Fitting an antibody to an arginine-rich face of a YlxR protein

A surface crowded with arginines is an awkward thing to bind. Each one ends in a positive charge that water solvates well, at the tip of a long, flexible side chain that is costly to pin down. This site on a YlxR domain-containing protein from Actinomycetes spreads its arginines across strands, helices and loops, alongside a glutamate and a short stretch of prolines and threonine.

The target sequence: MTSSGSGTAPTPERTCVGCRTRASKGELLRLVLDGDMVRPDPRGNRPGRGAYIHFDLRCLQAAERRRAWSRAFRESRRVDASPVADHLAALGRV

The starting antibody Fv: VH: QVQLVQSGAEVKKPGSSVKVSCKASGGTFTEYWTHWVRQAPGQGLEWIGRIYPEIGITNYNQKFKGRATITADKSTSTAYMELSSLRSEDTAVYYCARESPMPGSGLAYWGQGTLVTVSS VL: QIQLTQSPSSLSASVGDRVTITCSASSSIEDLYWYQQKPGKAPKAWIYQNDKLQSGVPSRFSGSGSGTDYTLTISSLQPEDFATYYCQQDDYTPGTFGGGTKVEIK

Computed backbone of the complex, before any changes:
Amino acid sequence: MTSSGSGTAPTPERTCVGCRTRASKGELLRLVLDGDMVRPDPRGNRPGRGAYIHFDLRCLQAAERRRAWSRAFRESRRVDASPVADHLAALGRV
Amino acid sequence: QVQLVQSGAEVKKPGSSVKVSCKASGGTFTEYWTHWVRQAPGQGLEWIGRIYPEIGITNYNQKFKGRATITADKSTSTAYMELSSLRSEDTAVYYCARESPMPGSGLAYWGQGTLVTVSS
Amino acid sequence: QIQLTQSPSSLSASVGDRVTITCSASSSIEDLYWYQQKPGKAPKAWIYQNDKLQSGVPSRFSGSGSGTDYTLTISSLQPEDFATYYCQQDDYTPGTFGGGTKVEIK
Repeated sequence: MTSSGSGTAPTPERTCVGCRTRASKGELLRLVLDGDMVRPDPRGNRPGRGAYIHFDLRCLQAAERRRAWSRAFRESRRVDASPVADHLAALGRV
Repeated sequence: QVQLVQSGAEVKKPGSSVKVSCKASGGTFTEYWTHWVRQAPGQGLEWIGRIYPEIGITNYNQKFKGRATITADKSTSTAYMELSSLRSEDTAVYYCARESPMPGSGLAYWGQGTLVTVSS
Repeated sequence: QIQLTQSPSSLSASVGDRVTITCSASSSIEDLYWYQQKPGKAPKAWIYQNDKLQSGVPSRFSGSGSGTDYTLTISSLQPEDFATYYCQQDDYTPGTFGGGTKVEIK
């Protein structure tokens, strides 16, 4: 996307784990693994390896189909991403 | 196992164009960013640009100011980089490289390189 | 665009030596990558996200750093480690590489 004139984009680019396209971190929701759960980290301040996804349920659905969580977090056990779905739903109702 | 096989070496005259190919096998071509990186003799690595073949989105190093064109053919699992208005300083080995499925893991797979020599 | 300055440009070391290579960014980045390249070969991915080893990379290699200052360390240099090492950032387009550090046998 175009910057609005004060130089380079203010945040690094990351790849959405759902659709696999690049975007500025400010356009993406950071996700962390907490035990067996994938949790949203909207402030970007939780420790651990972060994955990134668009604020778009279609990207969450794509990530689930691709089994993206095991690759993104180097985790072979099942993880529960329902907190991410809940977060996206809450944003769509405000 | 992902393999990237590039087209053969080329000798070109200044002012002409070259189109290097990069055929992928052993994985899903369209789901990963393919990058182009070059290396002049005895020099370091220089990023040219990238393409996400599923939807054709590209990003370029501004240094190449529309001289570079990166494309992909999904039906043949092949990426292309065309460099026009060639100059002697464009003499380099041109590599294609591909990201792995794990985000943020860097350029995991590299082609063998294609030497492009620009001389009169 | 982010400039990456590697130091030293080359070094000579003996098998068993501890080797440290630095990479300085012109402004702050979050993720730095390292590649190993031997003469006549394509680069190989080596270290990702500052300190994480690619599969098959020996544990004598380590990476560290944050912000603008990053290092690659080889704790006990082995004959197969003689190569050129490049740092890379891809936080900002265009992605950029450092100038390389050639590690040679003394």

Every structure here was predicted, and every judgment about binding was computed from those models rather than measured. Antibody residues are marked HC for the heavy chain or LC for the light chain and numbered sequentially along each, while unmarked residues belong to the target.

The first variant combined HC Ile57→Asn with LC Gln49→Leu, and the predicted verdict was stronger binding. In CDR-H2, the isoleucine had only grazed Thr21, whereas the asparagine's amide made a hydrogen bond to the backbone of Arg20. LC position 49, in CDR-L2, merely brushed Arg49 with either side chain. Elsewhere, HC Trp33 gained a hydrogen bond to Thr15, HC Glu54 formed a salt bridge with Arg20, and HC Met102 settled against Arg49. The new backbone bond was a plausible source of the gain, but this variant could not separate the two substitutions. Both were carried forward.

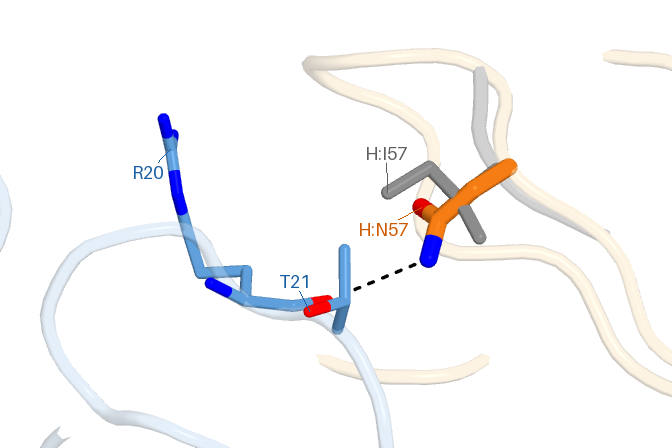
HC Ile57→Asn near Arg20 and Thr21, with the old binder laid onto the new pose, the old side chain in gray, the new one in orange and target residues in blue. The close-ups each come from a single predicted structure, whose polar contacts are dashed; the text counts only contacts that most of the models share.

Introduced into the best design so far, HC Tyr52→Gln produced a gain in predicted binding. The CDR-H2 tyrosine had rested against Arg20 and hydrogen-bonded to Arg66, and glutamine kept only the Arg20 contact. Around it, HC Glu31 gained a salt bridge to Arg20, HC Tyr32 bonded to Arg71, and HC Trp33 switched its hydrogen bond from Thr15 to the Arg20 backbone. HC Glu54 lost salt bridges to Arg20 and Arg66. Removing the bulky ring may have let CDR-H1 sit more favorably, outweighing those losses. The glutamine was kept.

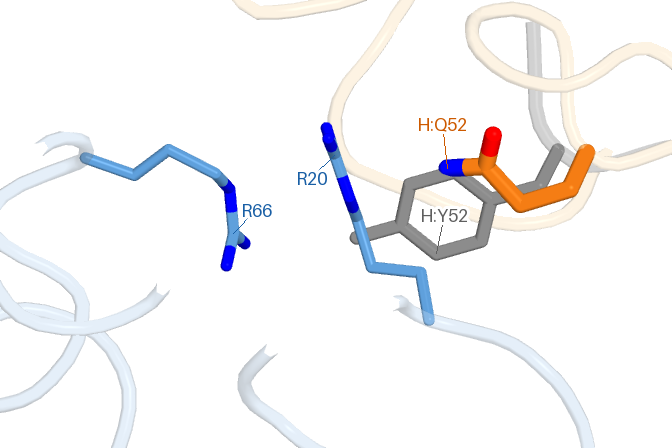
HC Tyr52→Gln, shown with Arg20 and Arg66.

The HC Asn59→Ser substitution seemed to do nothing to predicted binding. This CDR-H2 asparagine had scarcely reached Arg22, and the shorter serine made no lasting contact, so there was probably little at stake. LC Thr93 also lost a backbone hydrogen bond to Glu13, at no evident cost. The asparagine stayed.

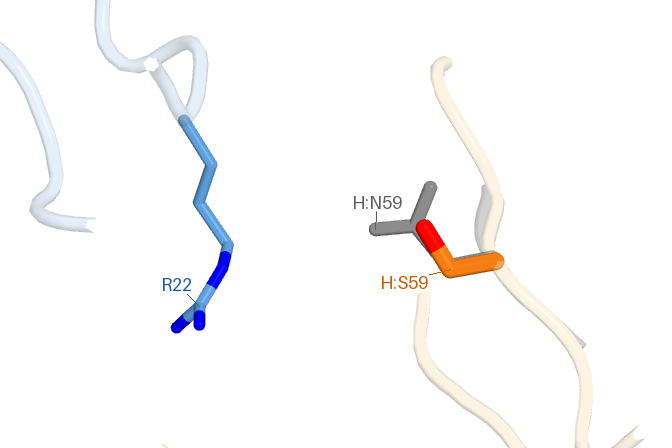
HC Asn59→Ser, shown with Arg22.

For the LC Tyr92→His variant, expected binding was on par with the best design so far. The CDR-L3 tyrosine had lain along Pro10, Thr11 and Pro12 and hydrogen-bonded to the Pro10 backbone. Histidine touched only Pro10, and the backbone bond from LC Thr93 to Glu13 disappeared. Aromatic rings stack well against proline, so a smaller ring may have been enough. The substitution was not adopted.

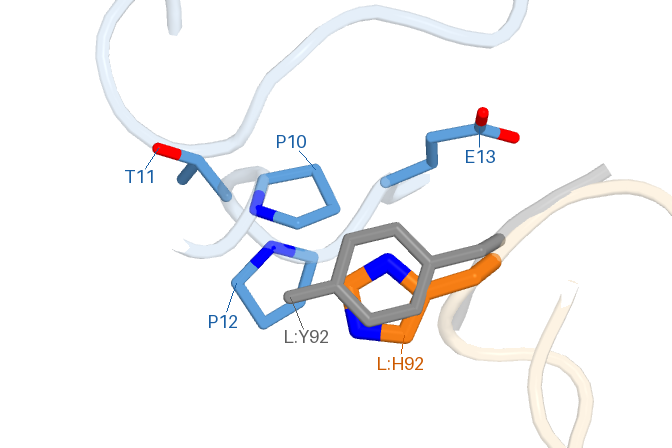
LC Tyr92→His beside Pro10, Thr11, Pro12 and Glu13.

At the same position, LC Tyr92→Thr was predicted to be strongly destabilizing for binding. Like histidine, threonine kept only the Pro10 contact, and the same LC Thr93 bond was lost, so the contacts alone did not explain the difference. One reading is that a flat ring covered this loop in a way that a short, branched side chain could not. Tyrosine remained.

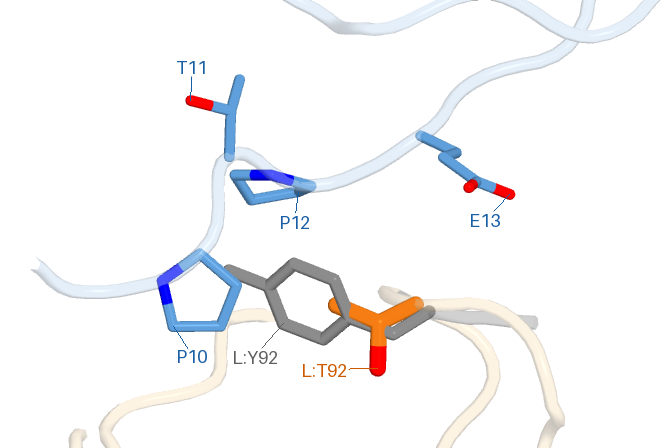
LC Tyr92→Thr beside the target stretch from Pro10 to Glu13.

Placed in the best design so far, HC Met102→Asp produced a loss in computed binding. The CDR-H3 methionine had leaned on Arg49, while aspartate contacted both Arg49 and Arg74 and formed salt bridges with them. A charged group must shed water to enter an interface, and here the new pairings may not have repaid that cost or replaced methionine's nonpolar surface. Methionine was retained.

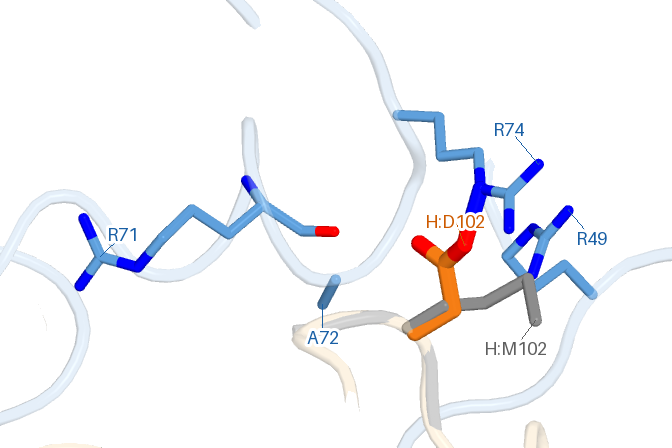
HC Met102→Asp among Arg49, Arg71, Ala72 and Arg74.

HC Glu31→Asp appeared to make no real difference to modelled binding. From CDR-H1, the glutamate had formed salt bridges with Arg20, Arg66 and Arg71. The shorter aspartate held Arg20 and Arg71 but missed Arg66, and HC Tyr32 lost its bond to Arg71. Keeping the charge apparently mattered more than keeping the reach. The design went on with glutamate.

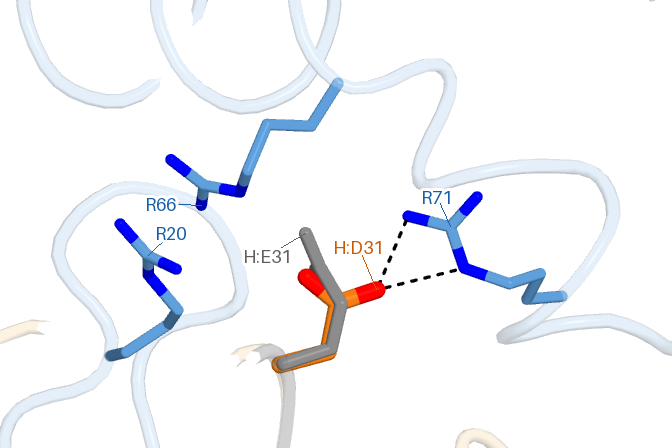
HC Glu31→Asp with Arg20, Arg66 and Arg71.

With LC Asp90→Trp, binding was expected to be far weaker than that of the best design so far. The CDR-L3 aspartate had held Arg22 through a salt bridge and a backbone hydrogen bond. The variant could not be placed reliably on the target, so its contacts were unknown. Lost charge, the bulk of the indole ring or both could have been responsible, and it was set aside.

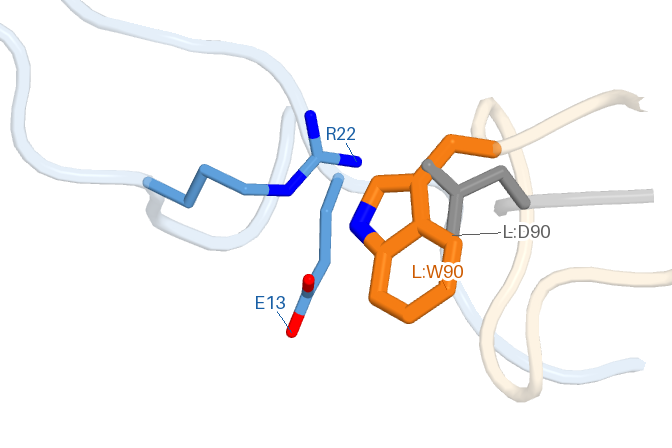
LC Asp90→Trp with Glu13 and Arg22.

Next came LC Leu49→Gln, a return to the starting residue, and the computed verdict was tighter binding. Neither side chain made a persistent contact with the target, and HC Glu31 lost its salt bridge to Arg20, so the contacts offered no explanation. The result did hint that the first variant had owed its gain to HC Asn57, although HC position 52 had changed in between. Glutamine was carried forward.

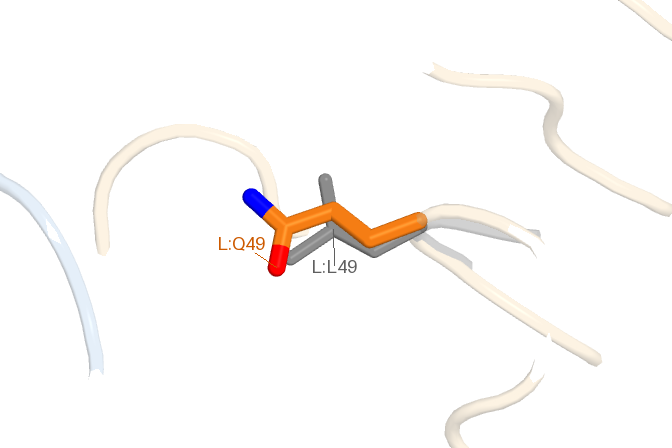
LC Leu49→Gln, with no target residue near enough to be drawn.

Made in this new best design so far, HC Arg50→Lys caused a large loss in predicted binding. The CDR-H2 arginine had formed a salt bridge with Glu13 and lain against Arg22 despite their like charges. Lysine lost both interactions but still put a positive charge near Arg22. Arginine's flat guanidinium group can stack on another arginine while pairing with a carboxylate, which lysine's compact tip probably could not reproduce. Arginine stayed.

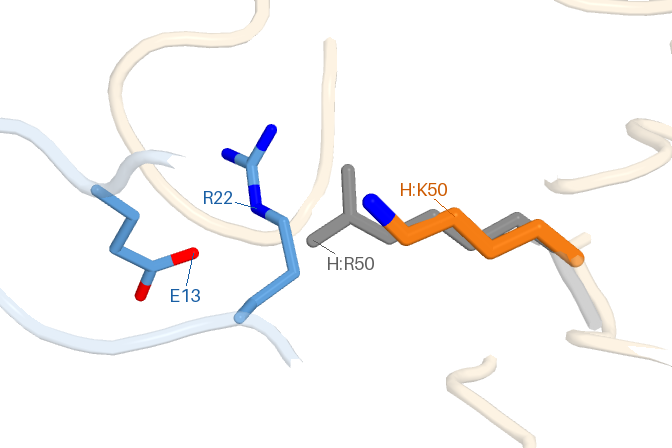
HC Arg50→Lys with Glu13 and Arg22.

Together, LC Glu30→Gln and LC Asp91→Asn seemed to hurt predicted binding badly. These acids, in CDR-L1 and CDR-L3, had both formed salt bridges with Arg14, and LC Glu30 had also paired with Lys25. Both amides still touched Pro12, LC Gln30 hydrogen-bonded to Lys25, and LC Asn91 kept the backbone-to-backbone bond with Glu13. With shape preserved and the salt bridges gone, lost charge was the likely cause, though neither substitution could be singled out. Neither was kept.

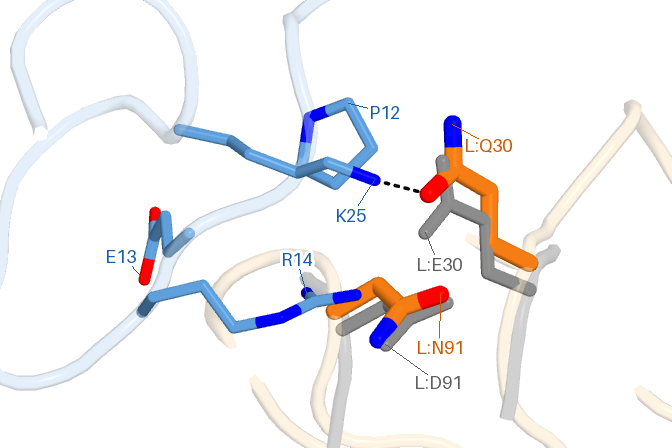
LC Glu30→Gln and LC Asp91→Asn with Pro12, Glu13, Arg14 and Lys25.

For the variant pairing HC Ile55→Thr with LC Asp91→Leu, expected binding fell far below that of the best design so far. The CDR-H2 isoleucine had rested on Thr21, and the aspartate had engaged Pro12, Glu13 and Arg14. No trustworthy arrangement of the new complex emerged. Leucine could not have balanced the charge of Arg14, but the smaller, more polar threonine may also have contributed. Both were dropped.

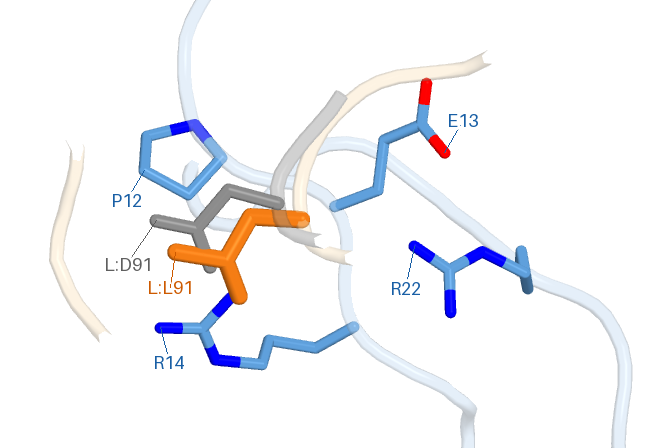
LC Asp91→Leu, with the variant laid onto the earlier design's pose beside Pro12, Glu13, Arg14 and Arg22.

LC Thr93→Arg was computed to be destabilizing for binding. The CDR-L3 threonine had made both side-chain and backbone hydrogen bonds with Glu13. Arginine traded these for packing and a salt bridge with the same residue, while LC Tyr92 lost its bond to the Pro10 backbone. The long side chain may have disturbed a close fit and added positive charge near an already basic surface. Threonine was retained.

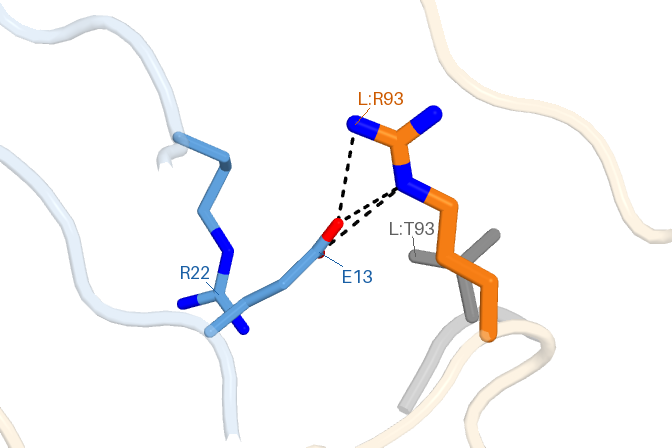
LC Thr93→Arg with Glu13 and Arg22.

Introduced into the best design so far, HC Glu31→Asn produced a steep loss in modelled binding. The glutamate's salt bridge with Arg71 gave way to a hydrogen bond with Arg66. Aspartate, nearly the same shape as asparagine, had been tolerated here in an earlier design, which pointed to negative charge as the important property. Glutamate stayed.

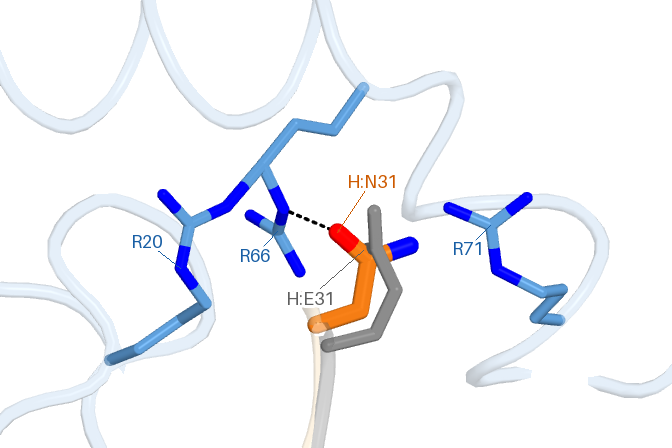
HC Glu31→Asn with Arg20, Arg66 and Arg71.

The HC Tyr32→Lys substitution appeared to do great harm to predicted binding. The CDR-H1 tyrosine had hydrogen-bonded to Arg71, whereas lysine found no stable partner, although HC Glu31 now pressed against that arginine. The same bond had vanished harmlessly in the HC Asp31 variant, so the missing ring or the added positive charge was a likelier cause. Lysine was not adopted.

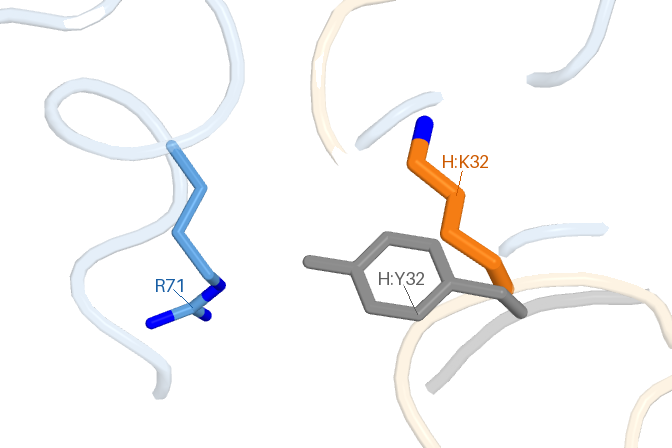
HC Tyr32→Lys with Arg71.

The best design overall was the one that restored LC Gln49. It differed from the start only by HC Tyr52→Gln and HC Ile57→Asn and was predicted to bind far better, with moderate confidence in its modelled interface.

Its sequence: VH: QVQLVQSGAEVKKPGSSVKVSCKASGGTFTEYWTHWVRQAPGQGLEWIGRIQPEIGNTNYNQKFKGRATITADKSTSTAYMELSSLRSEDTAVYYCARESPMPGSGLAYWGQGTLVTVSS VL: QIQLTQSPSSLSASVGDRVTITCSASSSIEDLYWYQQKPGKAPKAWIYQNDKLQSGVPSRFSGSGSGTDYTLTISSLQPEDFATYYCQQDDYTPGTFGGGTKVEIK

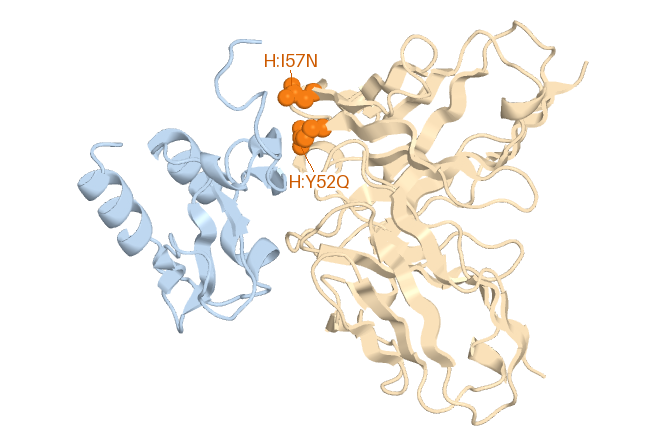
The whole final complex, with the target in pale blue, the binder in pale orange and the side chains that differ from the start as orange spheres.

For this target, the predictions favored acids in particular places: HC position 31 facing Arg71, LC Asp90 facing Arg22, and the LC Glu30 and LC Asp91 pair around Arg14. At Glu13 they favored HC Arg50 and the small, hydrogen-bonding LC Thr93. They also preferred a ring at LC position 92 against the proline loop, tyrosine at HC position 32 and methionine at HC position 102. Neutral amides suited HC position 52 and probably HC position 57 near Arg20, as well as LC position 49 at the margin.

The changes to avoid, by the same predictions, were neutralizing those acids, giving up the rings at HC position 32 or LC position 92, adding positive charge, and treating lysine as a stand-in for arginine. Even on so charged a surface, a new salt bridge was not enough to justify replacing a side chain that already fitted.